# Design review of a minibinder against cyclic pyranopterin monophosphate synthase

The target is bacterial cyclic pyranopterin monophosphate synthase, an enzyme of molybdenum cofactor biosynthesis. Its site is a largely helical surface, bordered by a glycine-containing loop and part of a strand.

Target sequence: MELTHLDGEGQAFMVDVGGKEMTERVAVAAALVKMKPETLELILAGNIKKGDVFASARIAGIMAAKRTPDLIPLCHPIPLTSAAVEVKPQKPDAVEIIVTVKCRYTTGVEMEALTAASVAALTIYDMCKAVDRGMEITCLRLLSKSGGRSGEYHRTETE

Starting binder, 93 residues: GKKYRKFTEEEVLKELFVKEQQKEFKKRIKKGEKTGKISEKTLKFLNNKLKGLEKALIKVKQNFPNDPEFISYVEGLIKGLKKLIKKVEKIKN

Backbone model:
Amino acid sequence: MELTHLDGEGQAFMVDVGGKEMTERVAVAAALVKMKPETLELILAGNIKKGDVFASARIAGIMAAKRTPDLIPLCHPIPLTSAAVEVKPQKPDAVEIIVTVKCRYTTGVEMEALTAASVAALTIYDMCKAVDRGMEITCLRLLSKSGGRSGEYHRTETE
Amino acid sequence: GKKYRKFTEEEVLKELFVKEQQKEFKKRIKKGEKTGKISEKTLKFLNNKLKGLEKALIKVKQNFPNDPEFISYVEGLIKGLKKLIKKVEKIKN
Repeated sequence: MELTHLDGEGQAFMVDVGGKEMTERVAVAAALVKMKPETLELILAGNIKKGDVFASARIAGIMAAKRTPDLIPLCHPIPLTSAAVEVKPQKPDAVEIIVTVKCRYTTGVEMEALTAASVAALTIYDMCKAVDRGMEITCLRLLSKSGGRSGEYHRTETE
Repeated sequence: GKKYRKFTEEEVLKELFVKEQQKEFKKRIKKGEKTGKISEKTLKFLNNKLKGLEKALIKVKQNFPNDPEFISYVEGLIKGLKKLIKKVEKIKN
């Protein structure tokens, strides 16, 4: 038998891996892609040679969320119920990516959301690098999580 | 899973266009329906999105062959976009 959990009073009890509760888990992550204003205008006009930047970033983010255990060695496979990638222009010079991942499982999906935001941002970079090699991927962060025993997290602008 | 994603026109726009593009596209379609004219640029924009989704579907099937829900999501977007393109093409009649 294996000791895998303590209650809130510091008492140890033995659980197996299947002893953790299956709960609804939600995580929201974000990233920002900084760029020249001219680059953002090209994206909005649909004038990027490699194709549609926003749809490509959305699909790439979903792929990355599903591949997180292949990329982050200590993450276990999690059966996702939802992966939504929102791509929002921030005029004059940025695109914000917001990813919401949901599951019903015994662990949270923070890494899936963060990985998806990262890869969506990289996809924007890859598609636009011929016109703007100076783009900067920044502000990769968790915005919120809920549904686990560790409680909820909500990012504030002041940290 | 068993669930297919079927997309309405509004859902296709939300998945494939940012809000600013959605508003501009809707204005252009409304104007085109009144005048009987739609620009070749608008159709080219939609067809480029379709080609991108078709390439993405190939990758999704190759990398996620056992994920029918994900495949159905991309297939649903392709089907919904094709329907939208046909609607827009009829404006030029």

All structures and binding outcomes described here come from computation, with nothing measured experimentally.

At the start, binder Val18 rests against target Phe54 and Pro89, while binder Phe64 and Phe70 cover a patch around target Met63. Salt bridges join binder Lys49 to target Asp52 and binder Asp67 to target Lys66. Each candidate applies script-chosen swaps to the incumbent, the best binder so far.

## Phe45→Asn + Lys49→Arg + Phe70→Ala

Predicted affinity falls sharply. In the incumbent, Phe45 lies against target Ala45 and Gly46, Lys49 pairs with target Asp52, and Phe70 covers target Ile62, Met63 and Lys66. The candidate cannot be placed reliably on the target. Removing both aromatic rings plausibly costs nonpolar packing, but no single swap can be blamed.

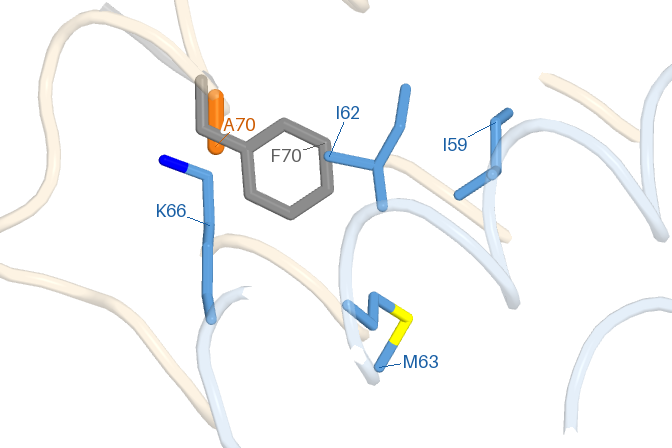
Phe70→Ala overlaid on the earlier pose near target Ile59, Ile62, Met63 and Lys66, with the old side chain gray, the new one orange and target residues blue. Dashes in these pictures mark polar contacts in a single prediction; the discussion ignores those that don't recur across predictions.

## Phe17→Tyr + Val18→Ile

This candidate is predicted to bind much more weakly. Binder residue 17 still grazes target Arg58, and Ile18 meets target Phe54 and Pro89 as valine does. The contacts do not explain the loss, though this binder loop may tolerate extra bulk poorly.

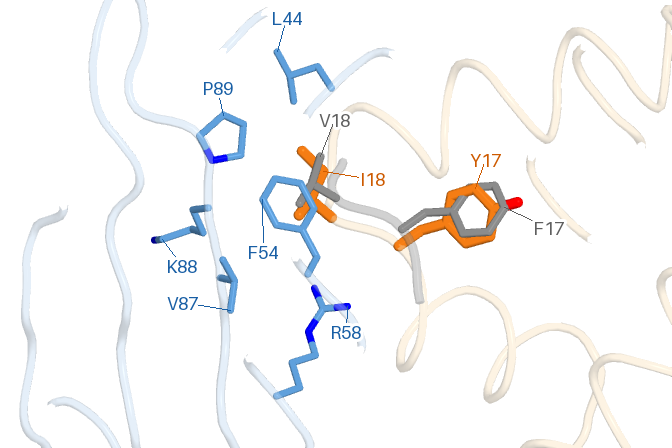
Val18→Ile and Phe17→Tyr beside target Leu44, Phe54, Arg58 and Pro89.

## Val18→Ser + Phe70→Leu

Predicted binding weakens greatly, and no dependable pose emerges. Serine puts a small polar group where valine meets target Phe54 and Pro89, while leucine replaces the flat ring lying across target Ile62, Met63 and Lys66. Disturbing both nonpolar patches together may be too costly.

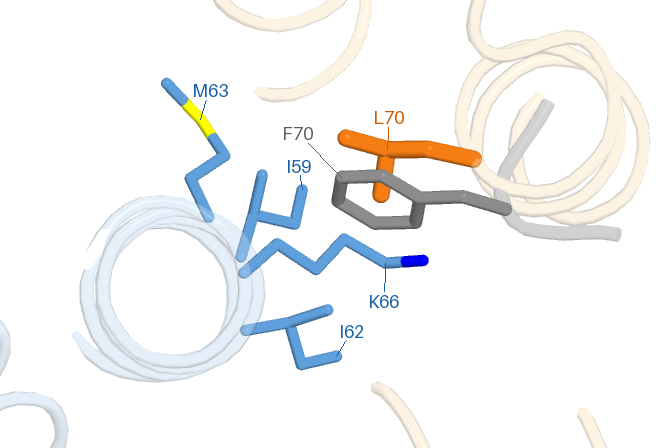
Phe70→Leu with target Ile59, Ile62, Met63 and Lys66.

## Lys14→Gln + Val60→Lys

The swaps bring a steep fall in predicted affinity. In the incumbent, Lys14 only brushes target Arg58, and Val60 sits at the edge of target Ile59 and Met63. The candidate's placement is uncertain. A charge beside those hydrophobic residues could be unfavorable, although its effect is not isolated.

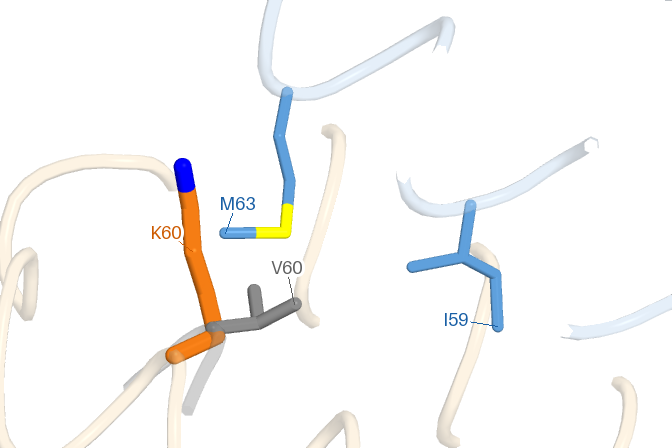
Val60→Lys overlaid on the earlier pose, beside target Ile59 and Met63.

## Val18→Thr + Glu89→Lys

The candidate is predicted to bind more weakly. Thr18 keeps valine's contacts with target Phe54 and Pro89, and binder residue 89 has no lasting contact in either form. Threonine has valine's shape but brings a hydroxyl to a nonpolar patch, which may hurt, as might the charge reversal.

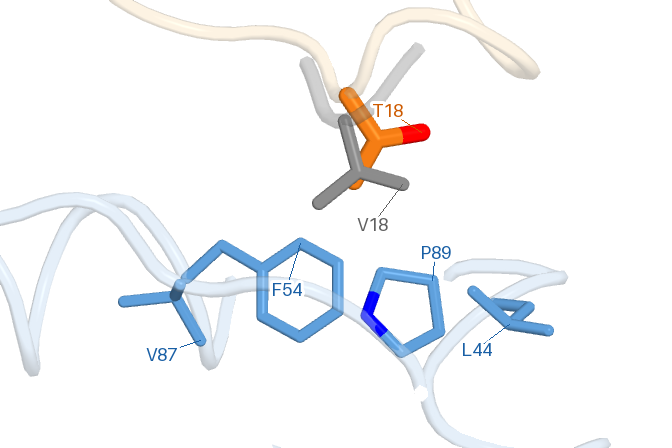
Val18→Thr among target Leu44, Phe54, Val87 and Pro89.

## Lys14→Glu + Glu15→Trp + Tyr73→Val

Predicted affinity drops far below the incumbent's. Glu14 gains a hydrogen bond from its backbone to target Arg58, and Trp15 keeps the one Glu15 makes. Trp15 also reaches target Ile62, which binder residue 73 no longer touches. These contacts offer no clear reason for so large a loss. The starting design remains the incumbent.

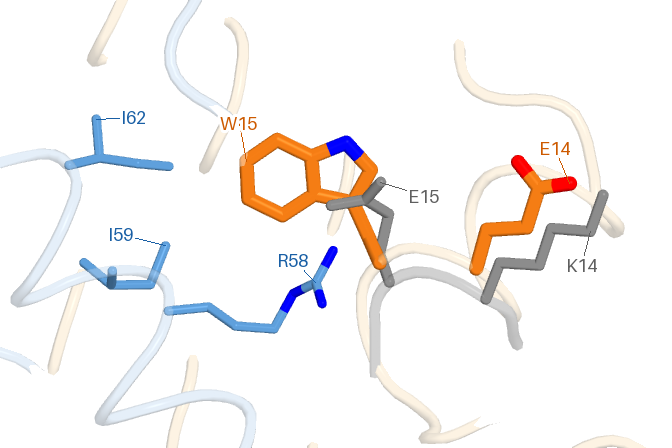
Glu15→Trp and Lys14→Glu near target Arg58, Ile59 and Ile62.

## Leu13→Ile + Phe25→Tyr + Lys51→Leu

Predicted affinity rises, and all three swaps carry forward. None of these positions holds a steady target contact before or after. Elsewhere, binder Asn48 settles against target Gly51, while binder Tyr73 loses its packing with target Ile62. The benefit may be indirect, perhaps through a shift in how the helices sit.

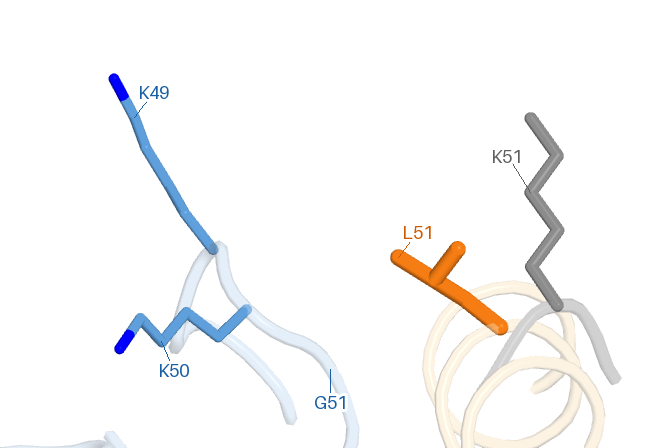
Lys51→Leu beside target Lys49, Lys50 and Gly51.

## Asn63→Phe + Phe70→Tyr

This pair is predicted to bind far more weakly than the new incumbent. Asn63 hydrogen-bonds to target Arg67 through backbone and side chain, whereas Phe63 merely leans on it. Tyr70 retains the ring's contacts and adds a hydrogen bond to the backbone of target Ile59. Either the lost polar contacts or the cost of burying a hydroxyl could outweigh that addition.

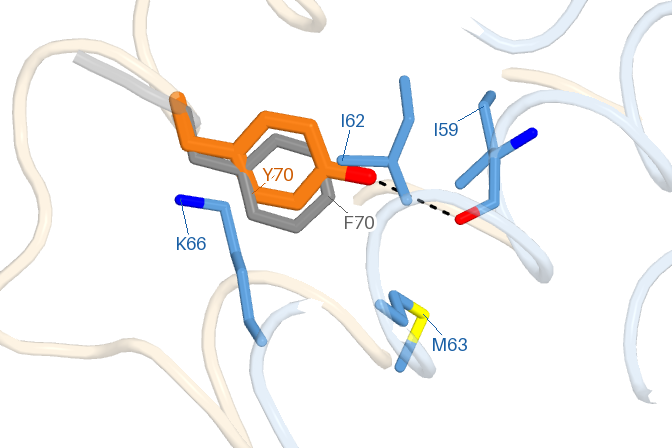
Phe70→Tyr against target Ile59, Ile62, Met63 and Lys66.

## Val18→Ser + Asn48→Arg

Modelled affinity falls. Ser18 still touches target Phe54 and Pro89, though it offers less nonpolar surface. Asn48 fits against target Gly51 and bonds to the backbone of target Asp52; Arg48 trades both for a bond to the backbone of target Ile48. A compact amide may suit this loop better, but the serine could equally account for the loss.

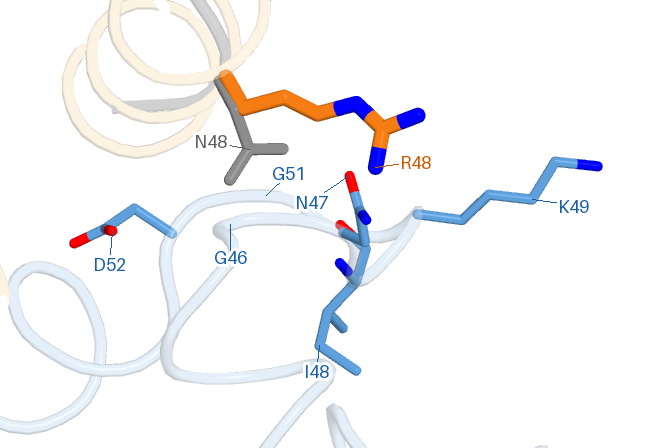
Asn48→Arg at the target loop containing Gly46, Ile48, Gly51 and Asp52.

## Glu20→Asp + Asn48→Ser + Phe70→Leu

Much weaker binding is predicted. Asp20 exchanges packing against target Pro89 for a salt bridge with target Lys91. Ser48 bonds backbone to backbone with target Asp52 but leaves target Gly51. Leu70 reaches only target Lys66, which binder Phe64 now loses. Uncovering target Ile62 and Met63 at this position is a plausible cause, consistent with the earlier Leu70 candidate.

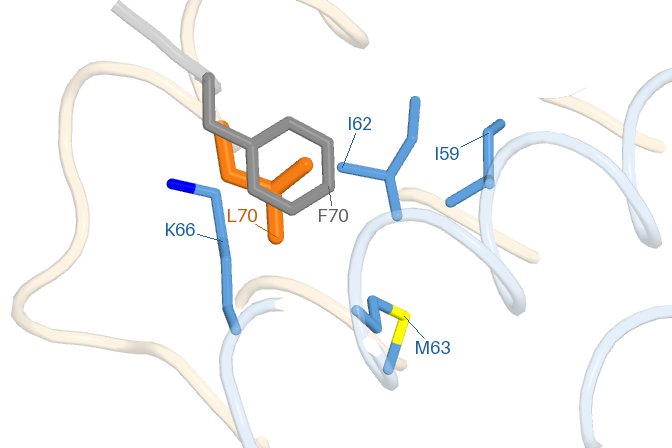
Phe70→Leu alongside target Ile59, Ile62, Met63 and Lys66.

## Asn48→Tyr + Lys49→His + Lys59→Val

Here predicted affinity declines. Tyr48 spreads over target Gly46, Gly51 and Asp52 and bonds to the loop's backbone, while Val59 meets target Met63 more fully than lysine does. His49, however, replaces the salt bridge to target Asp52 with a hydrogen bond. Histidine is mostly neutral, and the added packing may not repay the lost charge pairing.

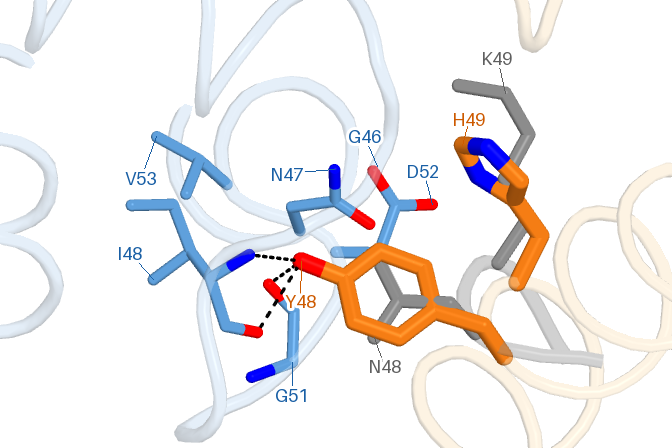
Asn48→Tyr and Lys49→His near target Gly46, Ile48, Gly51 and Asp52.

## Leu43→Ile + Leu57→Phe

The candidate is predicted to bind more tightly and becomes the incumbent. Both positions lie in the binder's third helix, and neither engages the target steadily before or after. Contacts therefore leave the gain unexplained, although altered internal packing might support this interface helix.

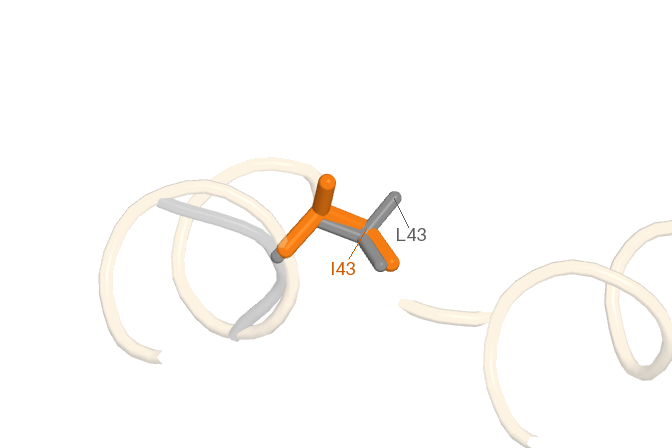
Leu43→Ile in the binder, with no target residue near enough to draw.

## Gly52→Thr + Val60→His + Asn63→Trp

Computed affinity falls substantially. Where glycine hardly reaches the target, Thr52 contacts target Asp52 and Ser56 and bonds to the former's backbone. Meanwhile, binder Asn48 loses its hydrogen bonds to target Ile48 and Asp52. His60 stays on target Met63, but Trp63 gives up asparagine's hold on target Arg67. Threonine may crowd out the Asn48 network, though the other swaps could also contribute.

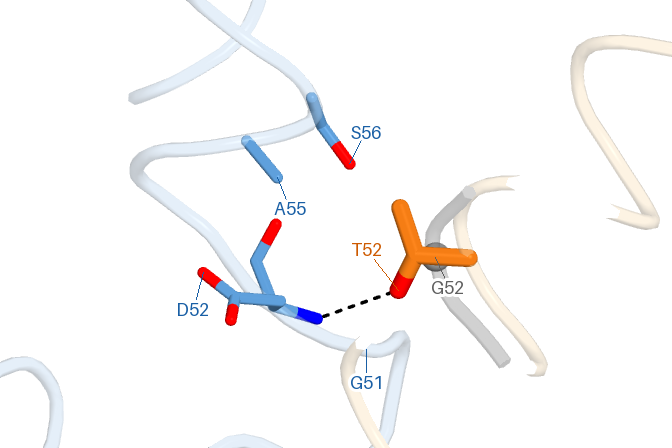
Gly52→Thr facing target Gly51, Asp52, Ala55 and Ser56.

## Lys55→Asn + Tyr73→Asp

Tighter binding is predicted, and both swaps join the incumbent. Asn55 loses lysine's hydrogen bond to the backbone of target Lys50, and Asp73 drops tyrosine's faint contact with target Arg58 and Ile62. Binder Leu51, however, now nestles against target Gly51. That packing may help, as may a less positive binder near a site rich in lysine and arginine. Neither swap is tested alone.

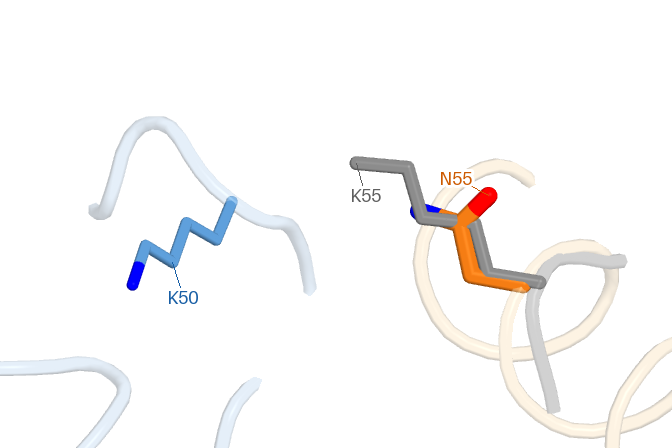
Lys55→Asn next to target Lys50.

## Lys49→Arg + Asp67→Ala + Phe70→Tyr

Predicted affinity falls steeply, so the incumbent stands. No trustworthy pose is available for the candidate. Alanine cannot keep Asp67's salt bridge to target Lys66, arginine reshapes the partner of target Asp52, and tyrosine adds polarity to the ring covering target Ile62 and Met63. Any of these could be responsible.

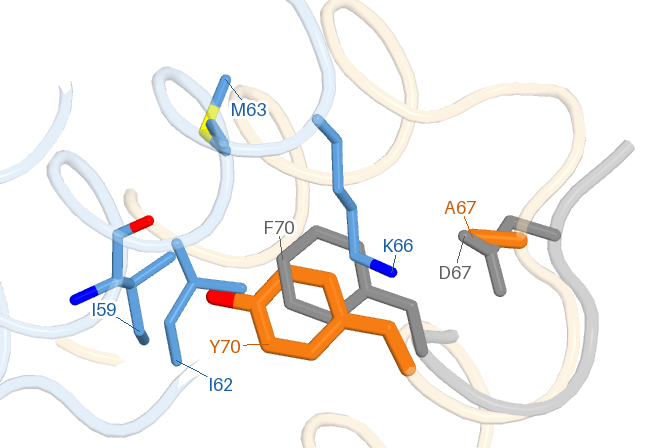
Phe70→Tyr and Asp67→Ala overlaid on the earlier pose, with target Ile59, Ile62, Met63 and Lys66.

## The resulting design

The best design carries Leu13→Ile + Phe25→Tyr + Leu43→Ile + Lys51→Leu + Lys55→Asn + Leu57→Phe + Tyr73→Asp. It is predicted to bind far more tightly than the start, with a confidently modelled interface.

Final sequence: GKKYRKFTEEEVIKELFVKEQQKEYKKRIKKGEKTGKISEKTIKFLNNKLLGLENAFIKVKQNFPNDPEFISDVEGLIKGLKKLIKKVEKIKN

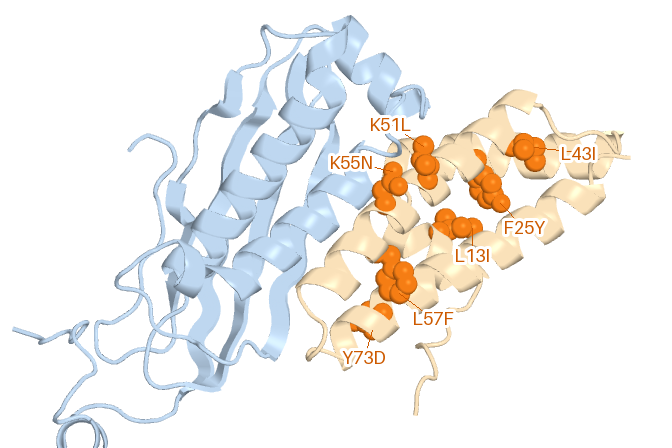
The whole final complex, with the target pale blue, the binder pale orange and side chains that differ from the start as orange spheres.

## What this target wants from a binder

The predictions favor closely fitted nonpolar side chains on two patches: binder Val18 on target Phe54 and Pro89, and binder Phe70 on target Ile62, Met63 and Lys66, supported by binder Val60 and Phe64. Every candidate altering position 18 or 70 loses predicted affinity, even with conservative replacements, although other swaps always accompany them.

Around these patches, the favored design pairs binder Glu15, Lys49 and Asp67 with target Arg58, Asp52 and Lys66, respectively. Amides engage the target's backbone, with binder Gln21 at target Leu44 and binder Asn48 along the loop around target Gly51, where binder Leu51 also rests.

The predictions argue more tentatively against adding bulk at binder Gly52, polar or charged groups at Val60, or aromatics at Asn63. Extra contacts alone are a poor guide. The predicted gains come from changing positions at or outside the edge of the interface while leaving its central side chains in place.